Nanobody design against a Rhodobacterales gamma-glutamylcyclotransferase

A tryptophan on a beta strand, with two loop prolines nearby, marks the site this nanobody (VHH) addresses on gamma-glutamylcyclotransferase from Rhodobacterales. All structures and binding effects here are computed, and none has been tested by experiment.

Target sequence: MPGLTGIDLVFVYGTLRPAVAHAAAARHLLREAQVLGPATVAGRLYLLSWYPGLVAARAAGDQVRGDLLALPAGSSLLKALDAYEGYDPAVPAASPFRRECREVTGPQGRVAAWLYAWHGPLEGARRIPSGDFISWEG

Starting binder: QVQLAESGGGLVQPGGSLRLSCSASGGLSGIWSVGWYRQAPGKQRELVASIRLPGLPGTNYADSVKGRFTISRDNVEKRVYLEMNNLKPEDTAVYYCNALYGSKFYWGQGTQVTVSS

In silico complex, binder last:
């Protein structure tokens, strides 16, 4: 259970990806961050509703596609991202999305980044086999 | 340990309206989402509507109820409602609310809705 400090990168794979961030709250958050480019992480992607959730990989080659964002030094953007995802760091067990630090393959190689992993139920959820929310078609 | 109670079911004529209410022990604090499901005799339980409570707000509806049903929250009464308008005989079912807290769904015991002349 790492208590990682100083990490200034966030991996986004759903409604915060720049290509699909249409909600005003999402666009505001993206204006505060620097988009570094496309990235991948080991895992599987499920469609939970209008938003996806990332869960652990089950097989070699399972990956999820997203984008890396850099957080400005000294900003409160990570707290704002927690609020957007509905994650309460004071009571993590109550939150189905939980902030974790994972190794992500970004534009300049492997880096540590924050992401929000799904710990809620998967009953009835459809897997997105490509791992790519942007190109997902129903 | 979330306990849910539904109310507001009953008998109504086609074209009528009902409002279902869902309450949780201890209020809505910590609940991620509330959903309304229904099950008609001999059929599988199906999602009717859901509302995400924390973070970016949002709702989701089954196609069969879009435009007729509205899910909403009341922060003063600490309840989630399902407003059902223009009711049809095929809406007849037991309606359940559920709540997502942490990693689990918690279910109420259900309330009967019957649409019949």
């Amino acid at each position: 259970m790492p208590g990682l400090t100083g990490i200034d990168l966030v991996f986004v794979y759903g409604t915060l990806r720049p290509a699909v961030a249409h909600a005003a709250a999402a666009r505001h958050l993206l204006r505060e961050a620097q988009v570094l480019g496309p990235a991948t992480v080991a895992g599987r992607l499920y469609l939970l509703s209008w938003y996806p959730g990332l869960v652990a990989a089950r097989a070699a080659g399972d990956q999820v596609r997203g984008d890396l964002l850099a957080l400005p030094a000294g900003s409160s953007l990570l707290k704002a991202l927690d609020a957007y995802e509905g994650y309460d760091p004071a009571v993590p067990a109550a939150s189905p999305f939980r902030r974790e630090c994972r190794e992500v393959t970004g534009p300049q190689g492997r880096v540590a980044a924050w992401l929000y992993a799904w710990h809620g139920p998967l009953e009835g959820a459809r897997r997105i086999p490509s791992g790519d929310f942007i190109s997902w078609e129903g | 340990q979330v306990q849910l109670a539904e109310s507001g079911g009953g008998l109504v004529q086609p074209g009528g309206s009902l409002r279902l209410s869902c309450s949780a022990s201890g209020g809505l604090s910590g609940i991620w989402s509330v959903g309304w499901y229904r099950q008609a005799p001999g059929k599988q339980r199906e999602l009717v509507a859901s509302i995400r409570l924390p973070g970016l707000p949002g709702t989701n509806y089954a196609d069969s109820v879009k435009g007729r049903f509205t899910i909403s929250r009341d922060n003063v009464e600490k309840r989630v409602y399902l407003e059902m308008n223009n009711l049809k005989p095929e809406d007849t079912a037991v309606y359940y609310c559920n709540a997502l807290y942490g990693s689990k769904f918690y279910w109420g015991q259900g309330t009967q809705v019957t649409v019949s002349s």

Numbering runs sequentially along each chain and follows no antibody scheme. The tryptophan is target Trp118, and binder Leu100 rests on it and on the prolines, Pro96 and Pro121. The rest of CDR3 reaches target Ala94, Arg98 and His119. From CDR1, binder Trp32 meets target Glu85, Gly86, Pro96 and Phe97. From CDR2, binder Arg52 lies against target Trp50 and Tyr51 and hydrogen-bonds to the backbone of Tyr84 and Glu85. This design is the first running best.

Trial 1. The L56F+Y101N+S103G variant's predicted affinity is far lower than that of the running best. Beforehand, binder Leu56 lies against target Tyr84, binder Tyr101 touches target Ala94, and binder Ser103 hydrogen-bonds to target Arg98 and the His119 backbone. The variant has no reliable placement on the target, and no single mutation can be blamed.

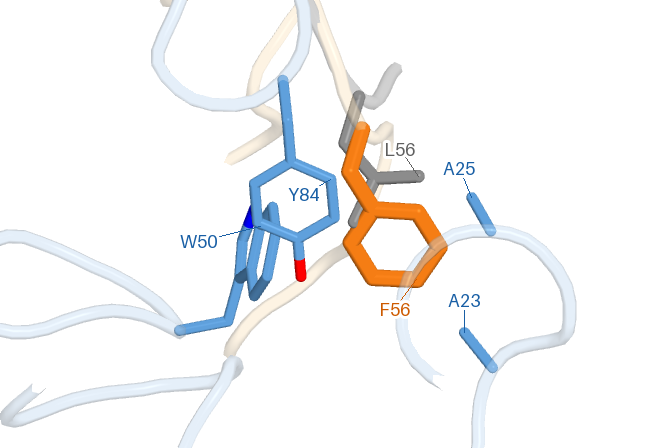
L56F near target Trp50 and Tyr84, with the old side chain gray, the new one orange and target residues blue. In every panel, a dashed line is a polar contact in that particular model; only those that persist from model to model count as bonds in the text.

Trial 2. Carrying W32F, the binder is predicted to bind far better than the running best. The smaller ring keeps target Pro96 and Phe97 but trades Glu85 and Gly86 for Tyr51 and Trp118. Phenylalanine probably fits among these aromatic side chains in a way the bulkier indole cannot. W32F is carried forward.

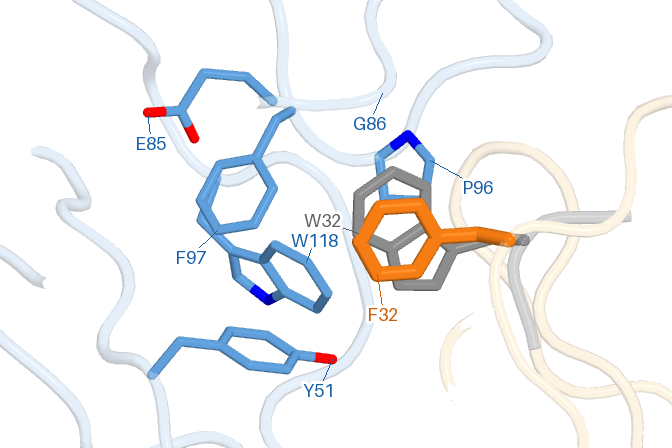
W32F among target Tyr51, Glu85, Gly86, Pro96, Phe97 and Trp118.

Trial 3. Given G102R, modeled binding drops. Binder Gly102 makes a backbone-to-backbone hydrogen bond with target Ala94, whereas arginine only leans on that residue. Binder Tyr101 also loses target Ala94, and binder Ser103 loses its bond to target His119, suggesting that the added side chain displaces this stretch of CDR3.

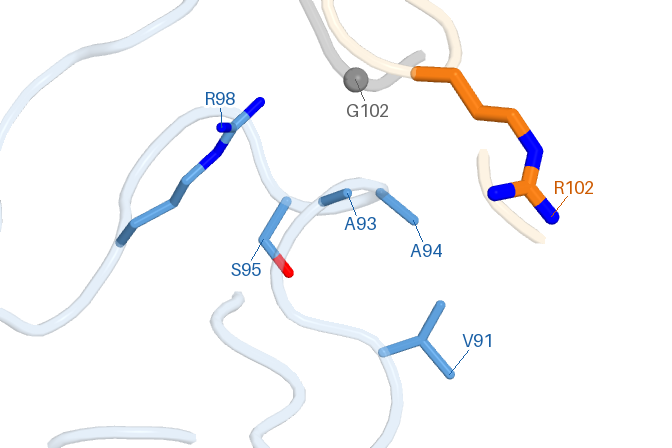
G102R beside target Ala93, Ala94 and Ser95.

Trial 4. The S103V variant's computed affinity is about the same as that of the running best. Valine gives up serine's hydrogen bonds to target Arg98 and His119 and settles against His119 and Gly120, while binder Tyr101 and Gly102 let go of target Ala94. The new packing may offset those losses. The mutation is not adopted.

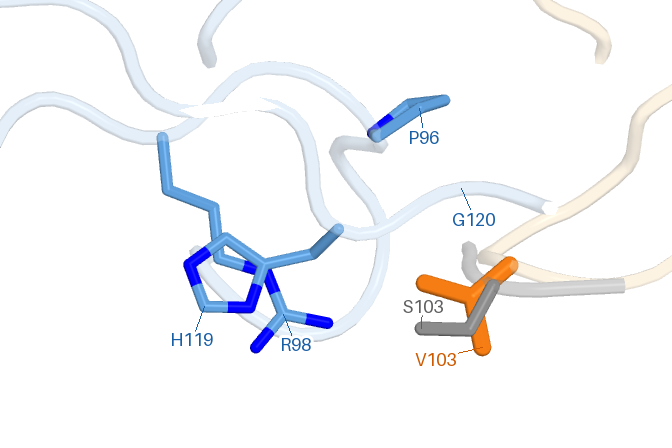
S103V with target Arg98, His119 and Gly120.

Trial 5. With L56V+G102R, the binder is expected to bind worse than the running best. Binder Leu56 touches target Thr15, Trp50 and Tyr84 and shares a backbone hydrogen bond with the last; valine touches Ala25 and Tyr84 without that bond. Binder Arg102 only grazes target Ala94, losing glycine's hydrogen bond. Since G102R alone also does worse, valine's share is unclear.

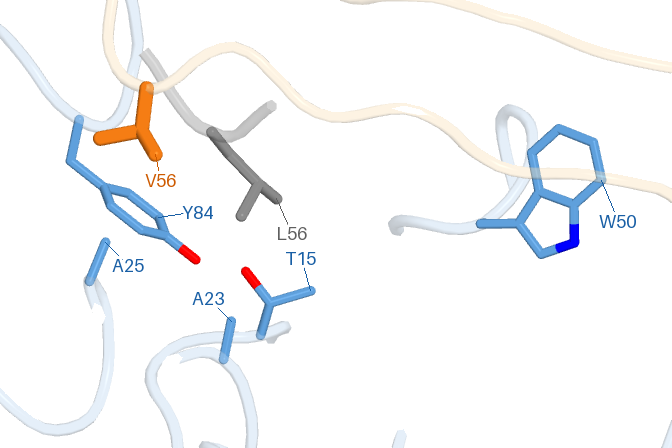
L56V near target Thr15, Ala25, Trp50 and Tyr84.

Trial 6. Predicted binding, given L56V+S103V, drops sharply. Binder Val56 touches only target Tyr84, binder Val103 only target His119, and the backbone bonds to target Tyr84 and Ala94 both disappear. S103V alone is roughly neutral, so L56V appears costly in this setting, perhaps because CDR2 and CDR3 each lose an anchor.

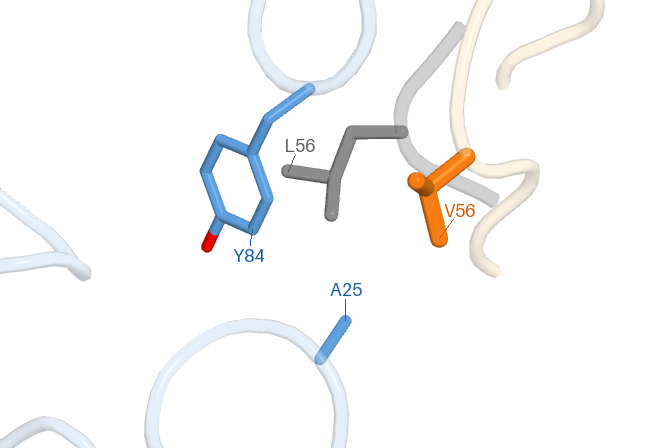
L56V beside target Ala25 and Tyr84, with the old binder laid onto the new pose.

Trial 7. The S103R variant's modeled affinity is far lower than that of the running best. No dependable pose emerges, so the new contacts are unknown. A long, positive side chain replaces a serine bonded to target Arg98, making crowding and charge repulsion plausible causes.

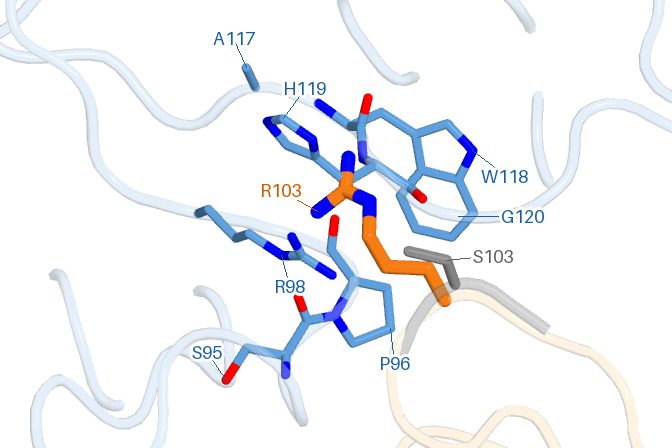
S103R near target Arg98, Trp118 and His119, with the variant laid onto the earlier design's pose.

Trial 8. Carrying F32M+P54S+F105H, the binder is predicted to bind far worse. The mutations remove the ring nestled by target Phe97 and Trp118, replace a rigid proline against target Gly86, and make the partner of target Pro121 more polar. Any of these could matter, and the complex is too uncertain to tell them apart.

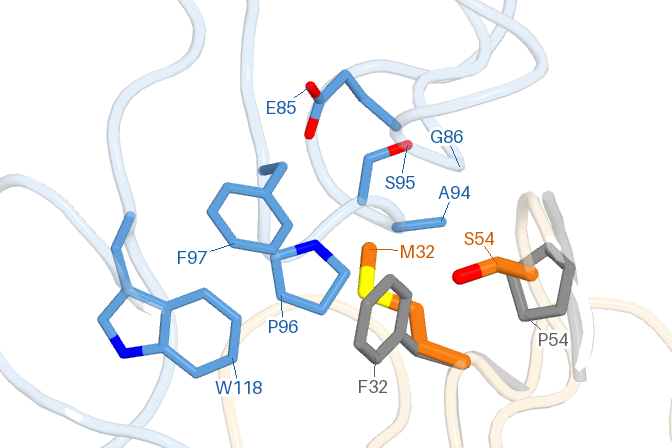
F32M+P54S near target Gly86, Pro96, Phe97 and Trp118, with the variant laid onto the earlier design's pose.

Trial 9. Given S103Y, computed binding falls steeply. Tyrosine retains a hydroxyl, but probably holds it too far out to reproduce serine's bonds to target Arg98 and His119; there is no trustworthy pose to check. With arginine also faring badly and valine tolerated, size seems a likelier limit here than charge alone.

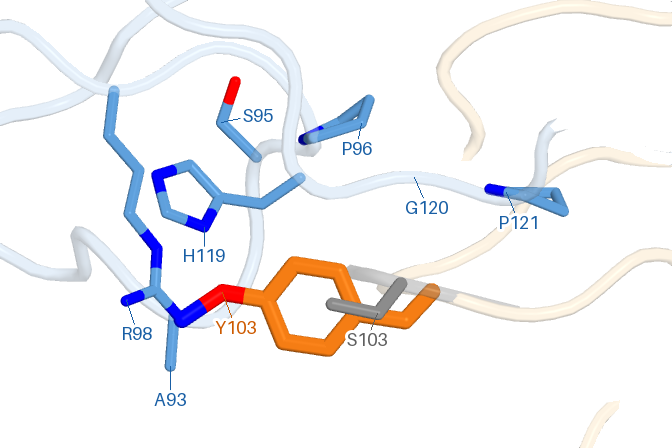
S103Y with target Pro96, Arg98 and His119.

Trial 10. The Y101F variant's predicted affinity roughly matches that of the running best. Either ring rests on target Ala94, so the hydroxyl appears to add little. The binder keeps Tyr101.

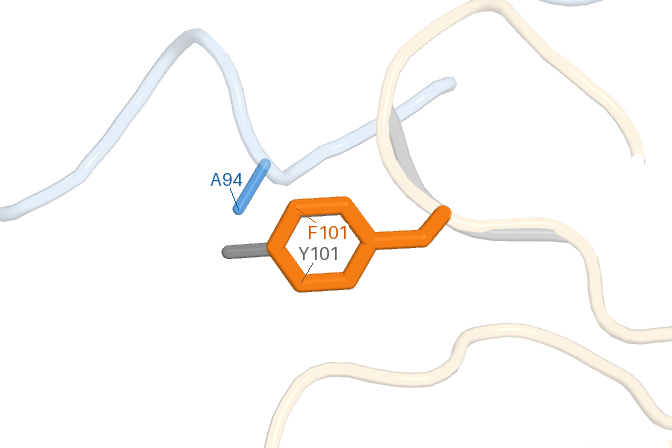
Y101F beside target Ala94.

Trial 11. With R52M+G55M+L56Y, the binder is expected to bind far worse, and its position on the target is unresolved. Methionine cannot reproduce the side-chain hydrogen bonds from binder Arg52 to the backbone of target Tyr84 and Glu85. The other mutations add bulk where binder Gly55 skims target Ala83 and Tyr84 and binder Leu56 meets target Trp50 and Tyr84. Their separate effects are unknown.

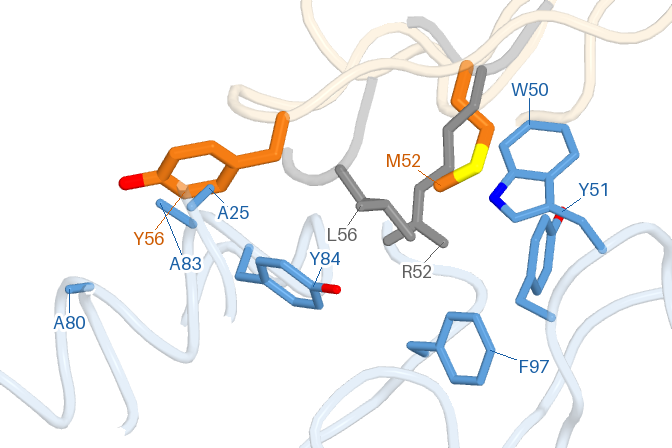
L56Y+R52M among target Trp50, Tyr51, Ala83 and Tyr84.

Trial 12. Modeled binding, given F32M+G55T+L56T, drops sharply. The binder loses its ring beside target Phe97 and Trp118, and two polar, beta-branched residues replace the glycine and leucine next to target Tyr84. Both packing and loop shape could suffer, but without a credible pose the cause stays open.

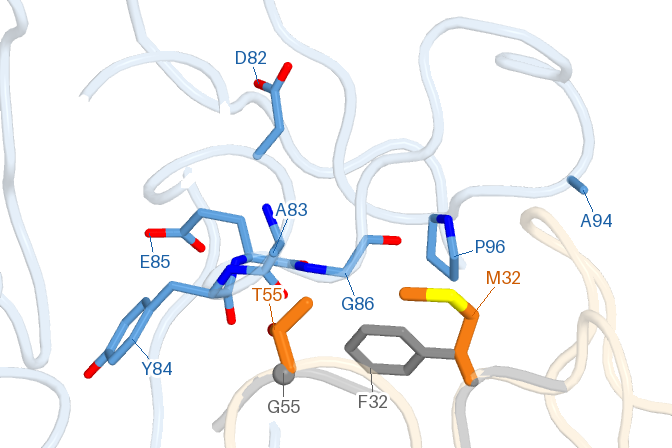
F32M+G55T near target Ala83, Tyr84, Gly86 and Pro96, with the variant laid onto the earlier design's pose.

Trial 13. The G58T+F105I variant's computed affinity is far lower than that of the running best. Binder Gly58 brushes target Trp50 and binder Phe105 covers target Pro121, but their replacements cannot be placed reliably. Threonine may strain CDR2, or isoleucine may suit proline less well than a flat ring does.

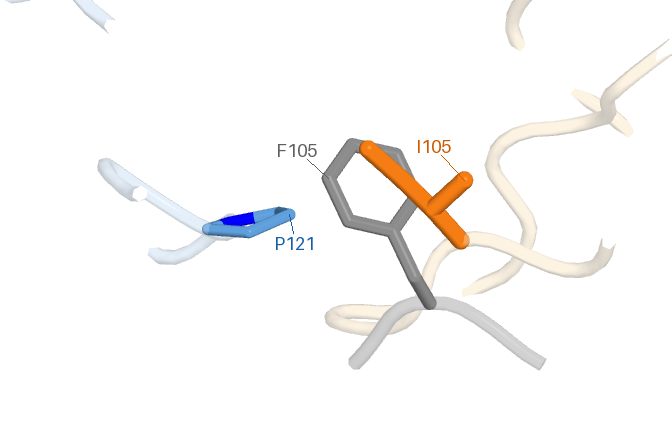
F105I beside target Pro121.

Trial 14. Carrying P54M+G102R+S103V, the binder is predicted to bind better than the running best. Binder Met54 touches target Gly86 more lightly than proline does, and binder Arg102 and Val103 replace hydrogen bonds with packing against target Ala94 and His119, respectively. Binder Phe105 gains target Glu123, while CDR2 sheds several contacts, including the bond from its Arg52 to target Tyr84. These contacts do not readily explain the gain. Alone, G102R is unfavorable and S103V neutral, and P54M is never isolated, so either methionine or the combination could be responsible. All three are carried forward.

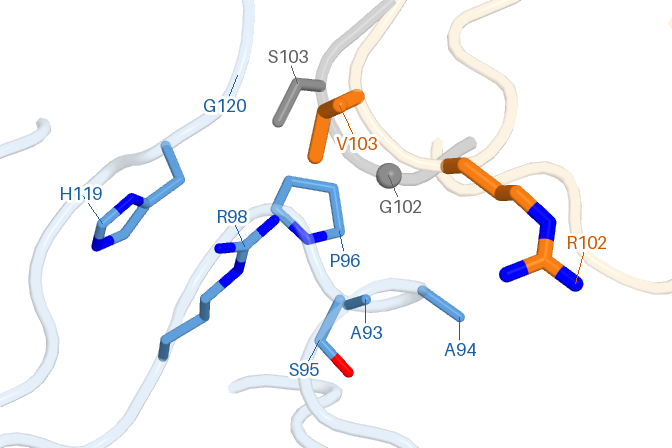
S103V+G102R with target Ala94, Arg98, His119 and Gly120.

Trial 15. Given S50D+L56V, predicted binding rises. Binder Asp50 keeps serine's hydrogen bond to target Ser49, possibly as a stronger acceptor. Binder Val56 adds contact with target Trp50, which binder Asn60 releases. Unlike in trials 5 and 6, valine also preserves the backbone bond to target Tyr84, which may be why it is accommodated here. Neither mutation can take sole credit, and both are carried forward.

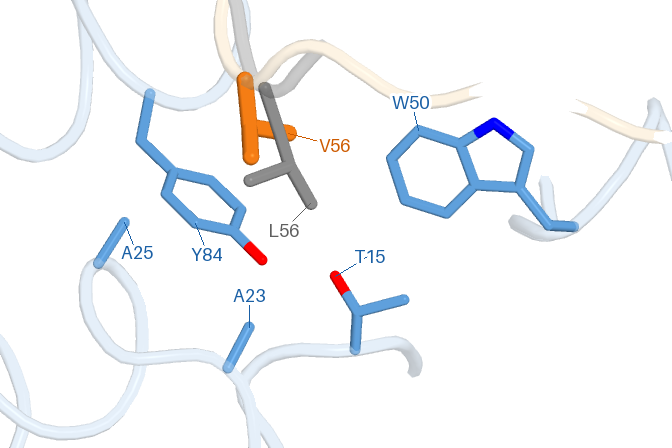
L56V with target Thr15, Trp50 and Tyr84.

Trial 16. The G55R variant's modeled affinity is far lower than that of the running best. Binder Gly55 skims target Ala83 through Gly86, whereas arginine presses on Ala83 alone. Binder Val56 loses target Trp50 and its backbone bond to Tyr84, and binder Phe32 loses target Trp118. Glycine likely permits a close backbone approach that the large side chain prevents.

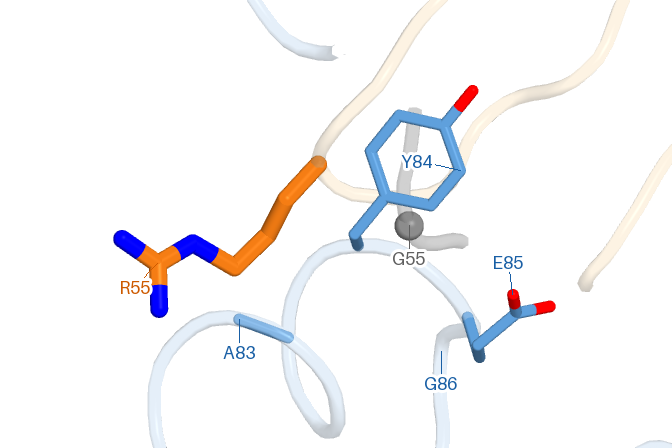
G55R beside target Ala83, Tyr84, Glu85 and Gly86.

Trial 17. With G58V+R102L, the binder is expected to bind far worse. Binder Leu102 rests on target Ala94 as arginine does, while binder Val58 lacks even glycine's light touch on target Trp50. That tryptophan gains binder Leu47 and Asp50 but loses binder Arg52, and binder Phe32 parts from target Tyr51 and Trp118. The interface seems to shift, though either mutation could be the cause.

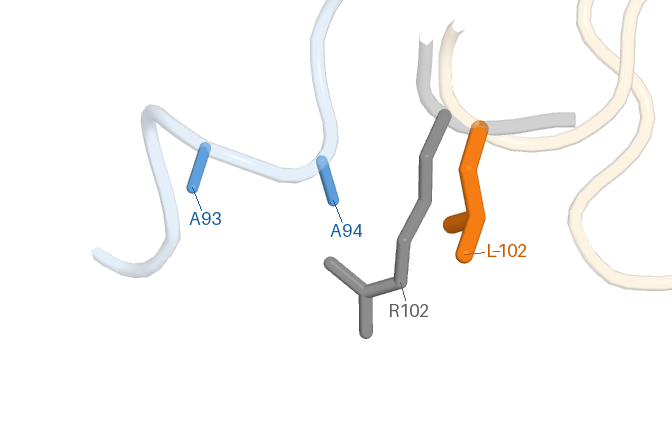
R102L beside target Ala93 and Ala94.

The best design overall comes from trial 15 and carries W32F+S50D+P54M+L56V+G102R+S103V. It is predicted to bind far better than the start, and its interface is modeled with confidence.

Final binder: QVQLAESGGGLVQPGGSLRLSCSASGGLSGIFSVGWYRQAPGKQRELVADIRLMGVPGTNYADSVKGRFTISRDNVEKRVYLEMNNLKPEDTAVYYCNALYRVKFYWGQGTQVTVSS

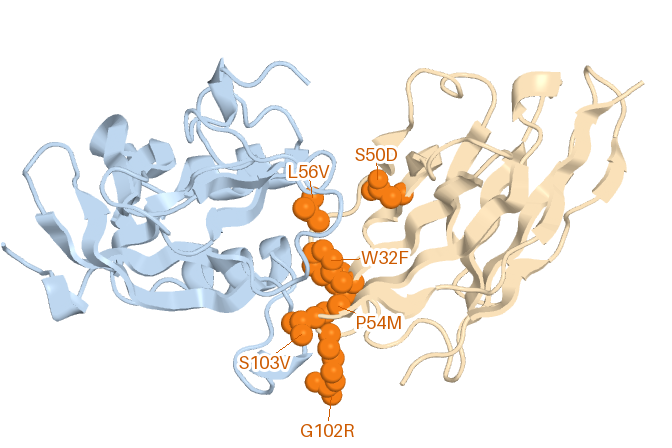
The whole final complex, with the target pale blue, the binder pale orange and side chains that differ from the start as orange spheres.

The predictions favor a hydrophobic center, above all phenylalanine at binder position 32 against target Tyr51, Pro96, Phe97 and Trp118. This is the only gain traced to a single mutation. In the final model, binder Leu100 covers target Pro96, Trp118 and Pro121, binder Phe105 meets target Pro121 and Glu123, and framework Arg45 forms a salt bridge with that glutamate. None of those three binder residues is tested alone.

In CDR2, the favored binder holds the target's backbone, with its Arg52 bonded to target Glu85 and its Val56 to target Tyr84. Leucine or valine can serve at binder position 56, apparently provided that bond survives. Binder Asp50 accepts a hydrogen bond from target Ser49, and binder Met54 ends up against target Gly86. Glycine is preferred at binder position 55 and probably at 58, although the evidence for 58 comes only from paired mutations.

In CDR3, the predictions accept tyrosine or phenylalanine at binder position 101, favor a small serine or valine at 103, and support arginine at 102 only alongside P54M+S103V. They argue against large side chains at binder positions 55 and 103, and against changes that break the backbone pairing with target Tyr84 or draw binder Phe32 away from target Trp118.